The target is a putative zinc ribbon domain-containing protein.

Target sequence: MKQNKNCQSCGMPFSKDAEGGGTEKNGTKSVLYCSHCYQNGAFTFPNMTMIEMKEKVKGKLIEFGIPKVFTGLFTRNIHKLERWNTPN

Starting binder: MSKSLKKQLKKLAKKFPPADQKILTKIAKAAVRHGFSDEDTMKLLGLVAHGIRRGATAERSARAYAKIIESAKHAPGPDSEAIAEILKEALQ

Here is the predicted structure of the unmutated complex.
């Protein structure tokens, strides 16, 4: 279930990440987070909330042609991603 | 499919041609097989119906949205692949 076909921050499929993942401090590829969310061992937007991430994803869906009223279908499980559901 | 979902589908679909009703039913059945709740199933049916109201058939609407989802470069959400699979499965 938590094996990472998708970025555990934003939900983007790793197959769509040209960089193949974000980077850890030692330069190795992240198995959890995509290159847009995570570089050099840190989140690109470290203070972003889960709600703000939902809104960013909804905005991208609208840009791709999904009607606004149906974007919630695509974002309903963002809270389950590791970045937002990890204890502590 | 639950009795409640069947009633909601019939209400949504009754004003559409029989061919479109058939596709909407296939989408609902596929969504249930993929573990979607009744609420999420109806949202997906609503998405396809939106395309029908804009002049497409259910088949063209479902195919267009599956293509949009598969073409998205960023952040289509963690369920995007399942949604595209459901739409494509219904068209087989």
């Amino acid at each position: 279930m938590k094996q990472n076909k998708n970025c555990q921050s934003c939900g983007m499929p790793f197959s769509k990440d040209a960089e193949g993942g974000g980077t850890e401090k030692n330069g190795t590829k992240s198995v959890l987070y995509c290159s847009h969310c995570y570089q050099n061992g840190a989140f690109t937007f470290p203070n972003m909330t889960m709600i703000e991430m939902k809104e960013k994803v909804k905005g991208k869906l609208i840009e791709f042609g999904i009607p606004k009223v149906f974007t919630g279908l695509f974002t309903r499980n963002i809270h389950k991603l590791e970045r937002w559901n990890t204890p502590n | 499919m639950s009795k409640s979902l069947k009633k909601q589908l019939k209400k949504l679909a009754k004003k559409f041609p029989p061919a479109d009703q058939k596709i909407l039913t296939k989408i609902a059945k596929a969504a249930v097989r993929h573990g979607f709740s009744d609420e999420d199933t109806m949202k997906l049916l609503g998405l396809v119906a939106h395309g029908i109201r804009r002049g497409a058939t259910a088949e063209r609407s479902a195919r267009a949205y599956a293509k949009i989802i598969e073409s998205a470069k960023h952040a289509p959400g963690p369920d995007s692949e399942a949604i595209a699979e459901i739409l494509k499965e219904a068209l087989q």

Every structure and binding outcome here is a computed prediction, with nothing measured.

## Mutant 1: positions 76 and 79

With threonine in place of Pro76 and isoleucine in place of Asp79, the binder scores below the starting design, which remains the incumbent. Thr76 adds a backbone hydrogen bond to target Met12. Ile79, however, can only rest against target Arg76 and Asn77, where aspartate makes a salt bridge and a hydrogen bond, and that loss may outweigh the gain.

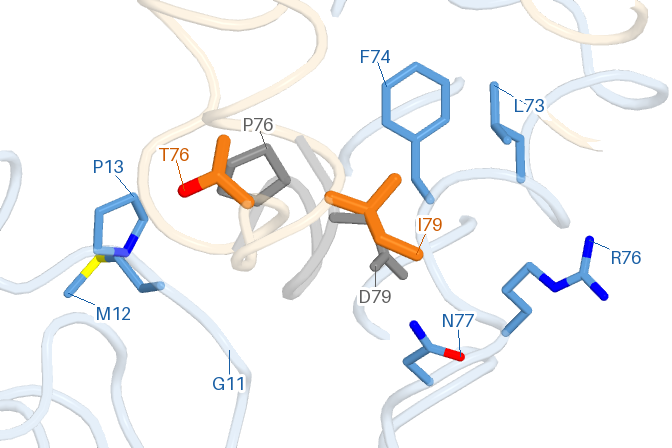
Threonine in place of Pro76 and isoleucine in place of Asp79, with old side chains gray, new ones orange, and target residues, including Pro13 and Arg76, blue. The close-ups each come from a single predicted structure, whose polar contacts are dashed; the text goes by what most predictions agree on, which may be fewer bonds.

## Mutant 2: positions 46 and 79

Valine in place of Gly46 and phenylalanine in place of Asp79 give a mutant that scores far below the incumbent. No reliable complex is predicted. The carboxylate facing target Arg76 is again missing, and valine may crowd helix 3 near target Phe70.

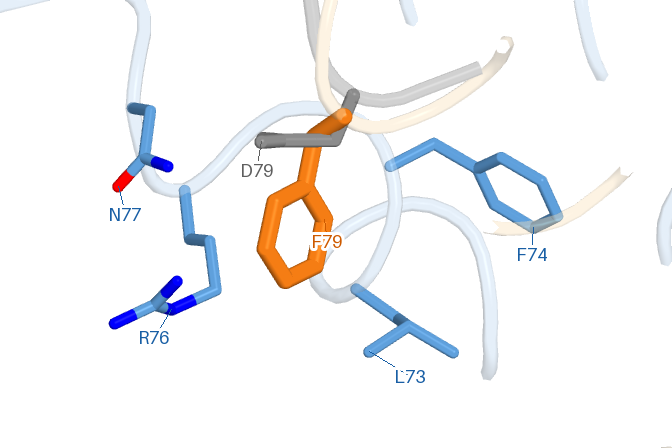
Phenylalanine in place of Asp79, near target Arg76 and Asn77.

## Mutant 3: positions 40 and 76

This mutant has serine in place of Asp40 and methionine in place of Pro76, and it scores above the incumbent. Ser40 trades a salt bridge with target Arg76 for a hydrogen bond. In the binder's loop, proline lies against target Pro13, whereas methionine reaches target Leu61 and Phe64. Covering that hydrophobic patch is a plausible benefit, though the swaps are not tested separately. Both carry forward.

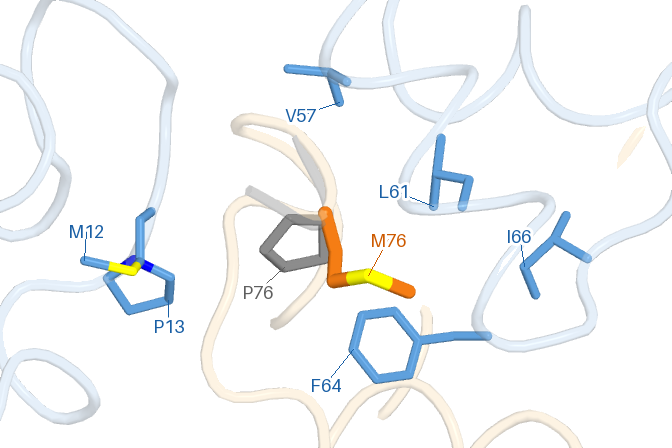
Methionine in place of Pro76, with target Pro13, Leu61 and Phe64.

## Mutant 4: positions 44, 74 and 76

Next come phenylalanine in place of Leu44, tryptophan in place of His74 and tyrosine in place of Met76, which together score far below the incumbent. Phe44 still meets target Leu73, but both loop positions leave target Phe64, with Tyr76 turning to target Pro13. Binder Ile69 and Ala72 lose their backbone hydrogen bonds to target Lys16, suggesting that the bulky rings displace the loop.

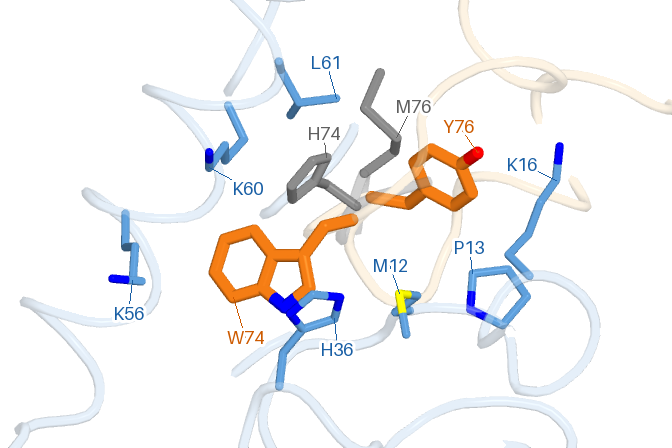
Tyrosine in place of Met76 and tryptophan in place of His74, among target Pro13, His36 and Lys60.

## Mutant 5: positions 43 and 70

Arginine in place of Lys43, with histidine in place of Glu70, scores about level with the incumbent. Arg43 keeps target Leu73 and adds neighbouring Gly72, while His70 makes a backbone hydrogen bond to target Lys16, which glutamate only grazes. The extra contacts bring no clear advantage, and neither swap is kept.

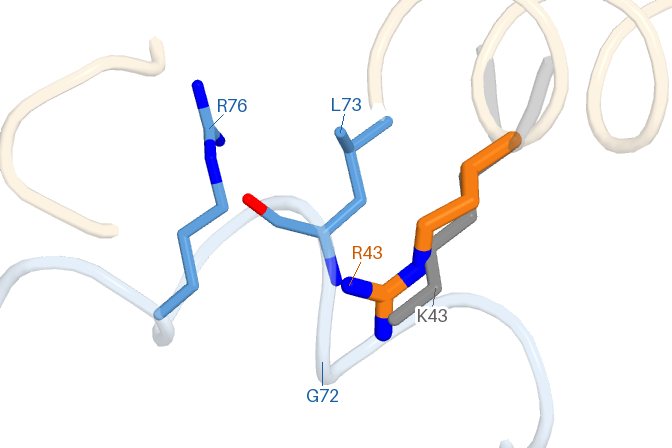
Arginine in place of Lys43, beside target Gly72, Leu73 and Arg76.

## Mutant 6: positions 44 and 70

The binder with phenylalanine in place of Leu44 and alanine in place of Glu70 scores far below the incumbent. Its placement is too uncertain to read contacts from. Since Glu70 hardly engages the target, suspicion falls more on the ring at 44, where leucine fits against target Leu73.

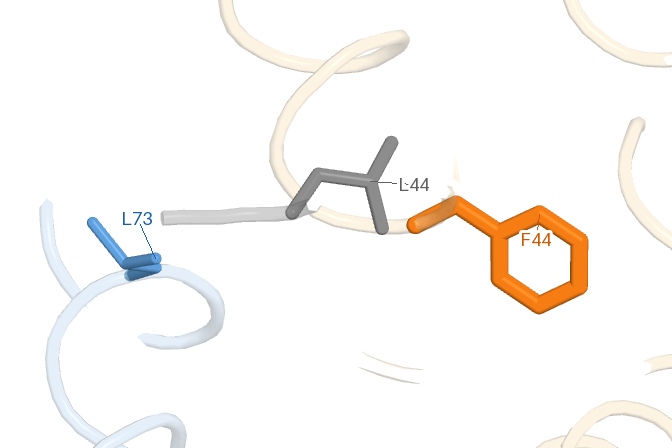
Phenylalanine in place of Leu44, next to target Leu73.

## Mutant 7: positions 40 and 44

Pairing glutamine in place of Ser40 with phenylalanine in place of Leu44 also scores far below the incumbent. There is no dependable docking to inspect. Glutamine may disturb serine's hydrogen bond to target Arg76, but Phe44 now recurs in three large setbacks with different partners, which suggests that it fits poorly.

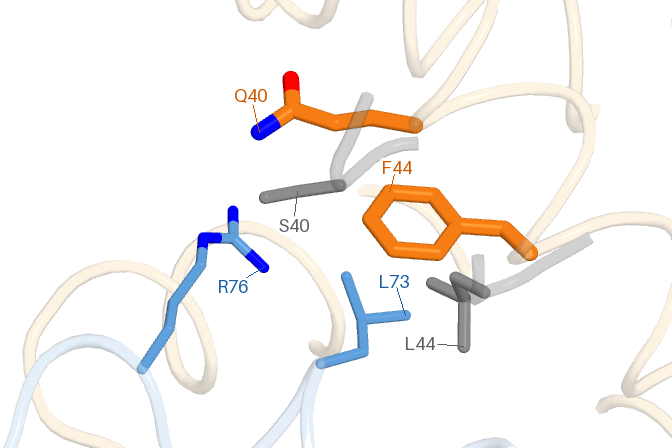
Glutamine in place of Ser40 and phenylalanine in place of Leu44, with target Leu73 and Arg76.

## Mutant 8: positions 77 and 81

With alanine in place of Gly77 and histidine in place of Glu81, the mutant scores far below the incumbent. Ala77 touches target Phe74 and Thr75, while His81 loses glutamate's hydrogen bond to target Ser15. The backbone links from binder Ile69 and Ala72 to target Lys16 disappear too. Glycine permits turns that other residues resist, so even a methyl group may reshape this loop.

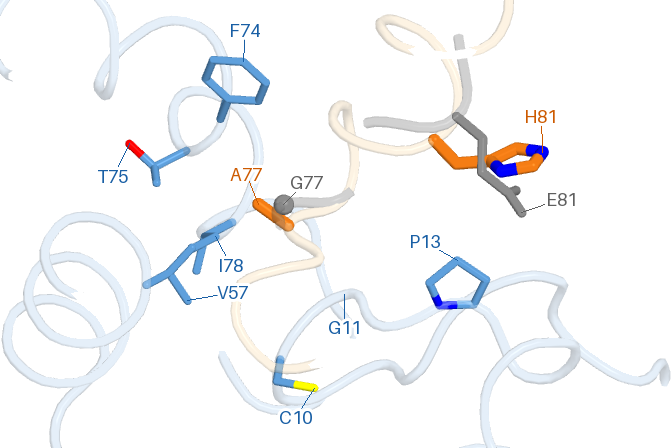
Alanine in place of Gly77 and histidine in place of Glu81, near target Pro13, Phe74 and Thr75.

## Mutant 9: positions 43, 47 and 75

Methionine in place of both Lys43 and Leu47, plus phenylalanine in place of Ala75, scores below the incumbent. Met43 retains target Leu73, and Met47 exchanges target Pro67 for Ile66. Phe75 leaves target Met12 for Lys56, Val57 and Lys60, while binder His74 loses touch with that same Lys60. The new ring may be competing with its neighbour for room.

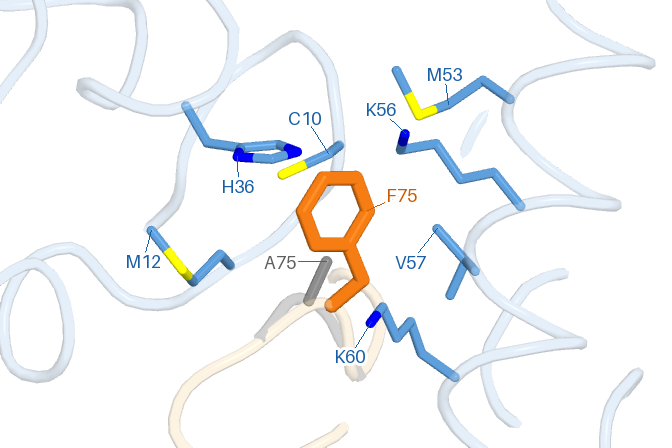
Phenylalanine in place of Ala75, among target Cys10, Lys56, Val57 and Lys60.

## Mutant 10: positions 77 and 78

A mutant carrying valine in place of Gly77 and methionine in place of Pro78 scores far below the incumbent. Val77 meets target Val57, and Met78 reaches target Asn6 and Leu81. Yet binder Leu47 parts from target Phe74, and binder Ile69 and Ala72 again release target Lys16. The glycine and proline probably set a loop shape worth more than the new contacts.

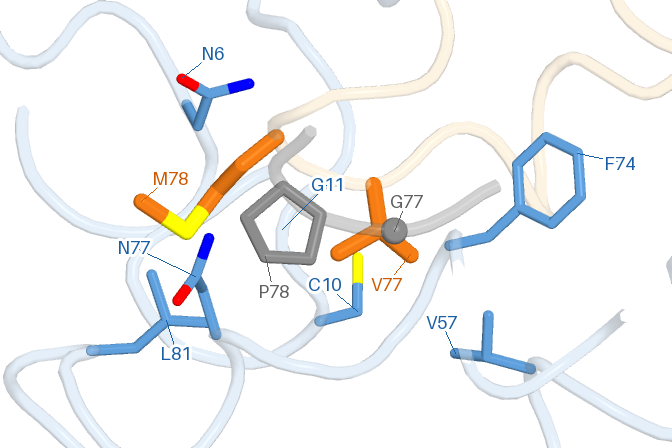
Methionine in place of Pro78 and valine in place of Gly77, with target Asn6, Val57 and Leu81.

## Mutant 11: positions 40 and 69

Glutamate in place of both Ser40 and Ile69 scores far below the incumbent. The prediction settles on no trustworthy arrangement. Glu40 could in principle pair with target Arg76, but Glu69 puts a charge where isoleucine lies against target Phe74, and burying it would probably be costly.

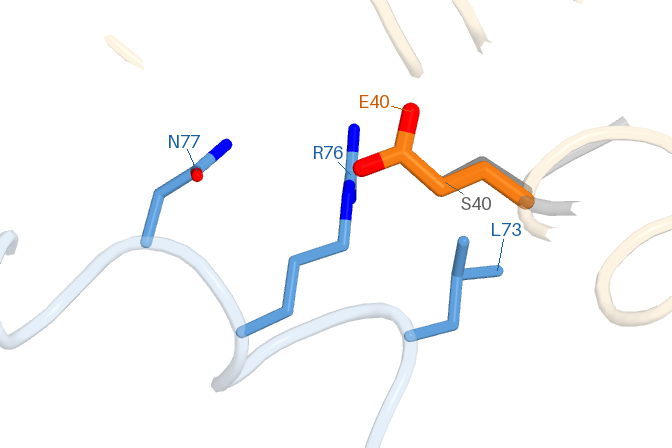
Glutamate in place of Ser40, overlaid on the incumbent's pose near target Leu73, Arg76 and Asn77.

## Mutant 12: positions 68 and 75

Given methionine in place of Ile68 and serine in place of Ala75, the binder scores above the incumbent. The longer Met68 extends from target Phe64 along Gly65 and Ile66. Ser75 keeps alanine's contacts with target Cys10 and Met12 and adds a hydrogen bond to the Cys10 backbone. Either could help, since each builds on an existing fit, and both are kept.

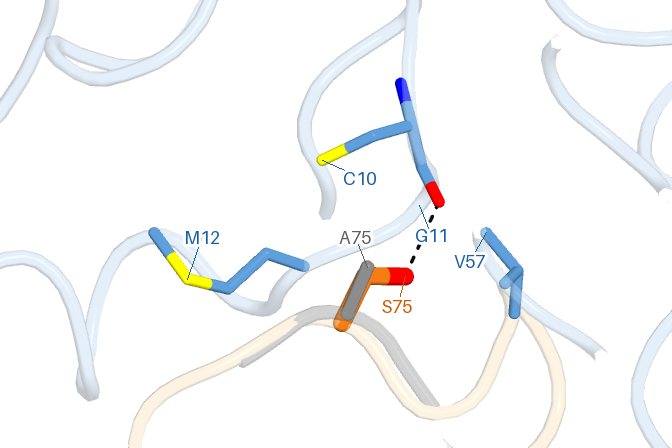
Serine in place of Ala75, beside target Cys10, Gly11 and Met12.

## Mutant 13: positions 43, 47 and 77

Here the swaps are methionine in place of Lys43, tyrosine in place of Leu47 and asparagine in place of Gly77, and the result scores far below the incumbent. The binder cannot be placed with confidence. Tyrosine may be too large for leucine's spot among target Pro67, Phe70 and Phe74, and losing the loop glycine is again suspect.

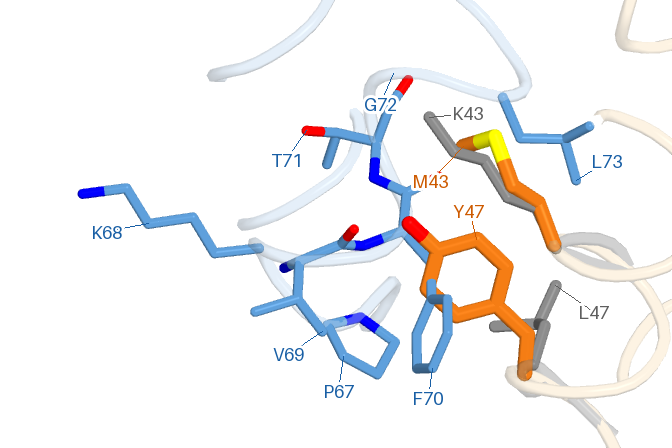
Tyrosine in place of Leu47 and methionine in place of Lys43, overlaid on the incumbent's pose by target Pro67, Phe70 and Leu73.

## Mutant 14: positions 47, 75 and 76

Phenylalanine in place of both Leu47 and Met76, with methionine in place of Ser75, scores far below the incumbent. No convincing complex emerges. The serine hydroxyl near target Cys10 is gone and rigid rings replace two aliphatic side chains, so several causes are possible.

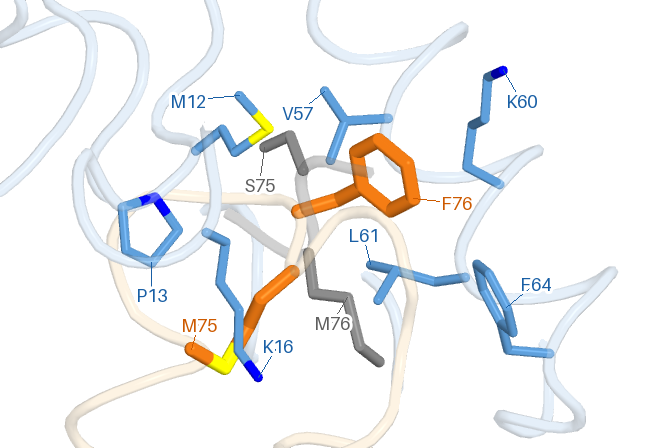
Phenylalanine in place of Met76 and methionine in place of Ser75, near target Met12, Leu61 and Phe64.

## Mutant 15: positions 43 and 72

With glutamate in place of Lys43 and phenylalanine in place of Ala72, the design scores below the incumbent. Binder Glu43 and Glu39 form salt bridges to target Arg76, and Phe72 gains target Lys60. In exchange, binder Met68, Glu70 and His74 lose contacts with target Gly65, Lys16 and Lys60, respectively. The ring may unsettle its neighbours, but these mixed changes offer no clear explanation.

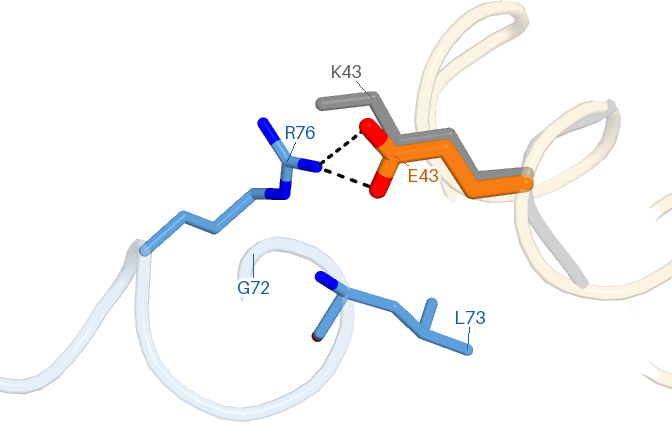
Glutamate in place of Lys43, with target Gly72, Leu73 and Arg76.

## Mutant 16: positions 47 and 81

Combining phenylalanine in place of Leu47 with lysine in place of Glu81 scores far below the incumbent. As with the earlier aromatics at 47, the binding mode is unresolved. That points to a shape mismatch, although the charge reversal beside target Pro13 could contribute.

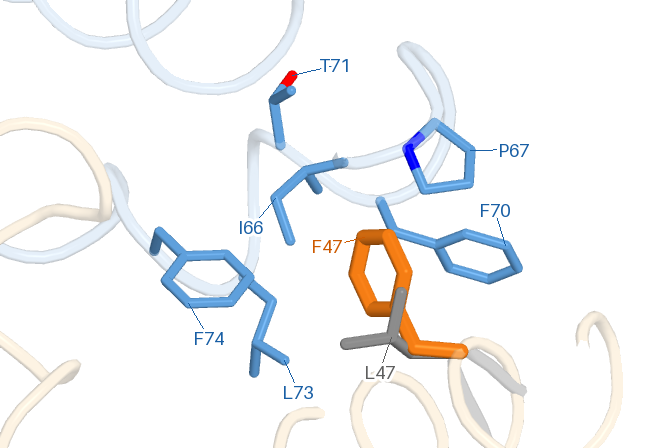
Phenylalanine in place of Leu47, overlaid on the incumbent's pose among target Pro67, Phe70 and Phe74.

## Mutant 17: positions 43, 70 and 74

This mutant takes glycine in place of Lys43, aspartate in place of Glu70 and phenylalanine in place of His74, and scores above the incumbent. Gly43 only brushes target Leu73, so lysine's packing seems dispensable, and Asp70 preserves the backbone bond to target Lys16. Binder Phe74 meets target Lys60 and Phe64 just as histidine does, but its nonpolar ring may suit them better. Nearby, binder Ser75 gains a hydrogen bond to the target's Met12 backbone, and binder Met76 reaches target Phe74. All three swaps carry forward, with their separate contributions unknown.

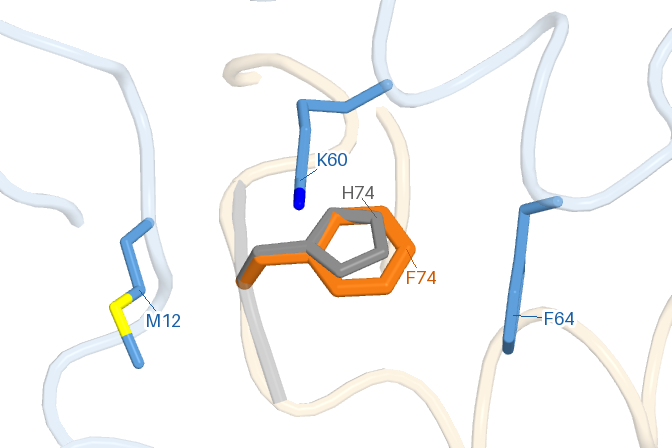
Phenylalanine in place of His74, beside target Met12, Lys60 and Phe64.

## Mutant 18: positions 47 and 81

Alanine in place of Leu47 and aspartate in place of Glu81 together score below the incumbent. Ala47 keeps target Phe70 but loses Pro67 and Phe74, and Asp81 lacks the hydrogen bond to target Ser15. Both side chains appear too short. Binder Asp70 also drops its bond to target Lys16.

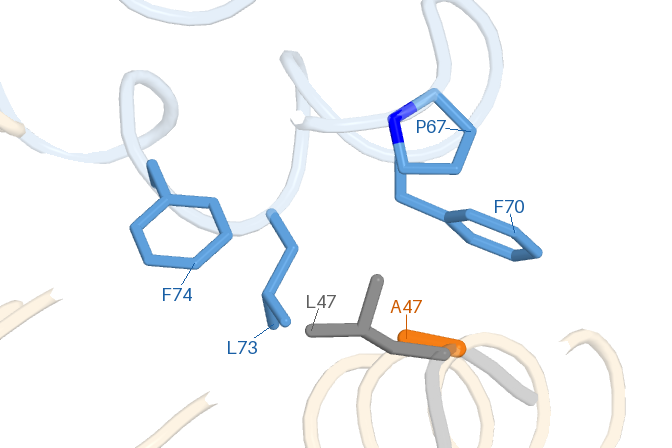
Alanine in place of Leu47, with target Pro67, Phe70 and Phe74.

## Mutant 19: positions 75 and 76

The mutant with lysine in place of Ser75 and phenylalanine in place of Met76 scores below the incumbent. Lys75 bonds to the target backbone at Lys16 instead of Cys10 and Met12, while Phe76 gains target Lys60 but gives up Ile66 and Phe74. Binder Asp70 and Ala72 lose their backbone bonds to target Lys16 as binder Ser71 gains one, suggesting a less favorably seated loop.

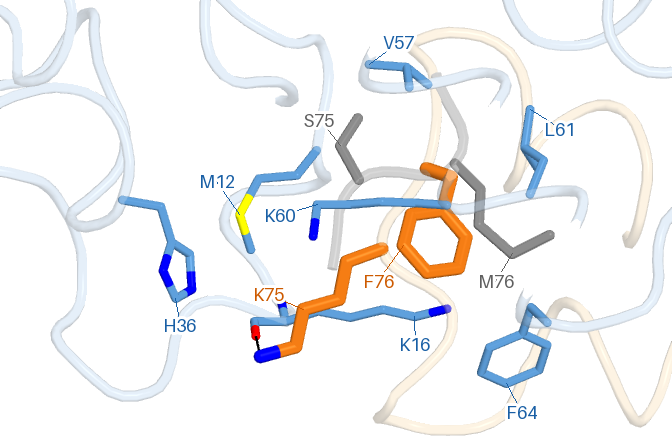
Phenylalanine in place of Met76 and lysine in place of Ser75, among target Met12, Lys16, Lys60 and Phe64.

## What the target wants

The best design is mutant 17, which includes the swaps of mutants 3 and 12. It scores far above the start and has a confidently predicted interface.

Final binder: MSKSLKKQLKKLAKKFPPADQKILTKIAKAAVRHGFSDESTMGLLGLVAHGIRRGATAERSARAYAKMIDSAKFSMGPDSEAIAEILKEALQ

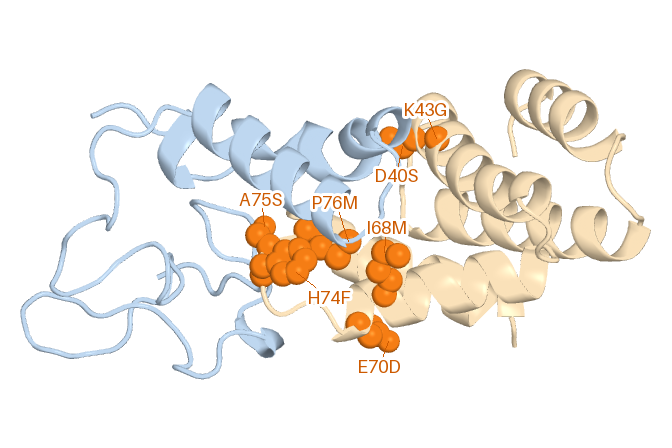
The final complex, with the target pale blue, the binder pale orange and side chains that differ from the start as orange spheres.

The predictions favor aliphatic side chains over the target's hydrophobic stretch from Phe64 to Phe74. The binder supplies Leu44 and Leu47 from helix 3, Met68 and Ile69 from helix 4, and Ile83 from helix 5, flanked by its His50 and Tyr65.

In the binder's loop, they favor phenylalanine at 74 against target Lys60 and Phe64, a small hydrogen-bonding serine at 75, flexible methionine at 76, and an intact Gly77 and Pro78. The polar links worth preserving run from binder Ser40 and Asp79 to target Arg76, from binder Glu81 to target Ser15, and from the binder backbone at 69, 70 and 72 to target Lys16. Binder position 43 can do without a side chain.

Designs score lower with aromatics at binder positions 44, 47 or 76, alanine at 47, a charge at 69, bulk at 75, a hydrophobic residue at 79, or replacements for Gly77 or Glu81. Because every mutant combines swaps, these are inferred preferences for predicted binding. Several lower-scoring mutants gain contacts, so a new contact seems most useful when it leaves the surrounding fit intact.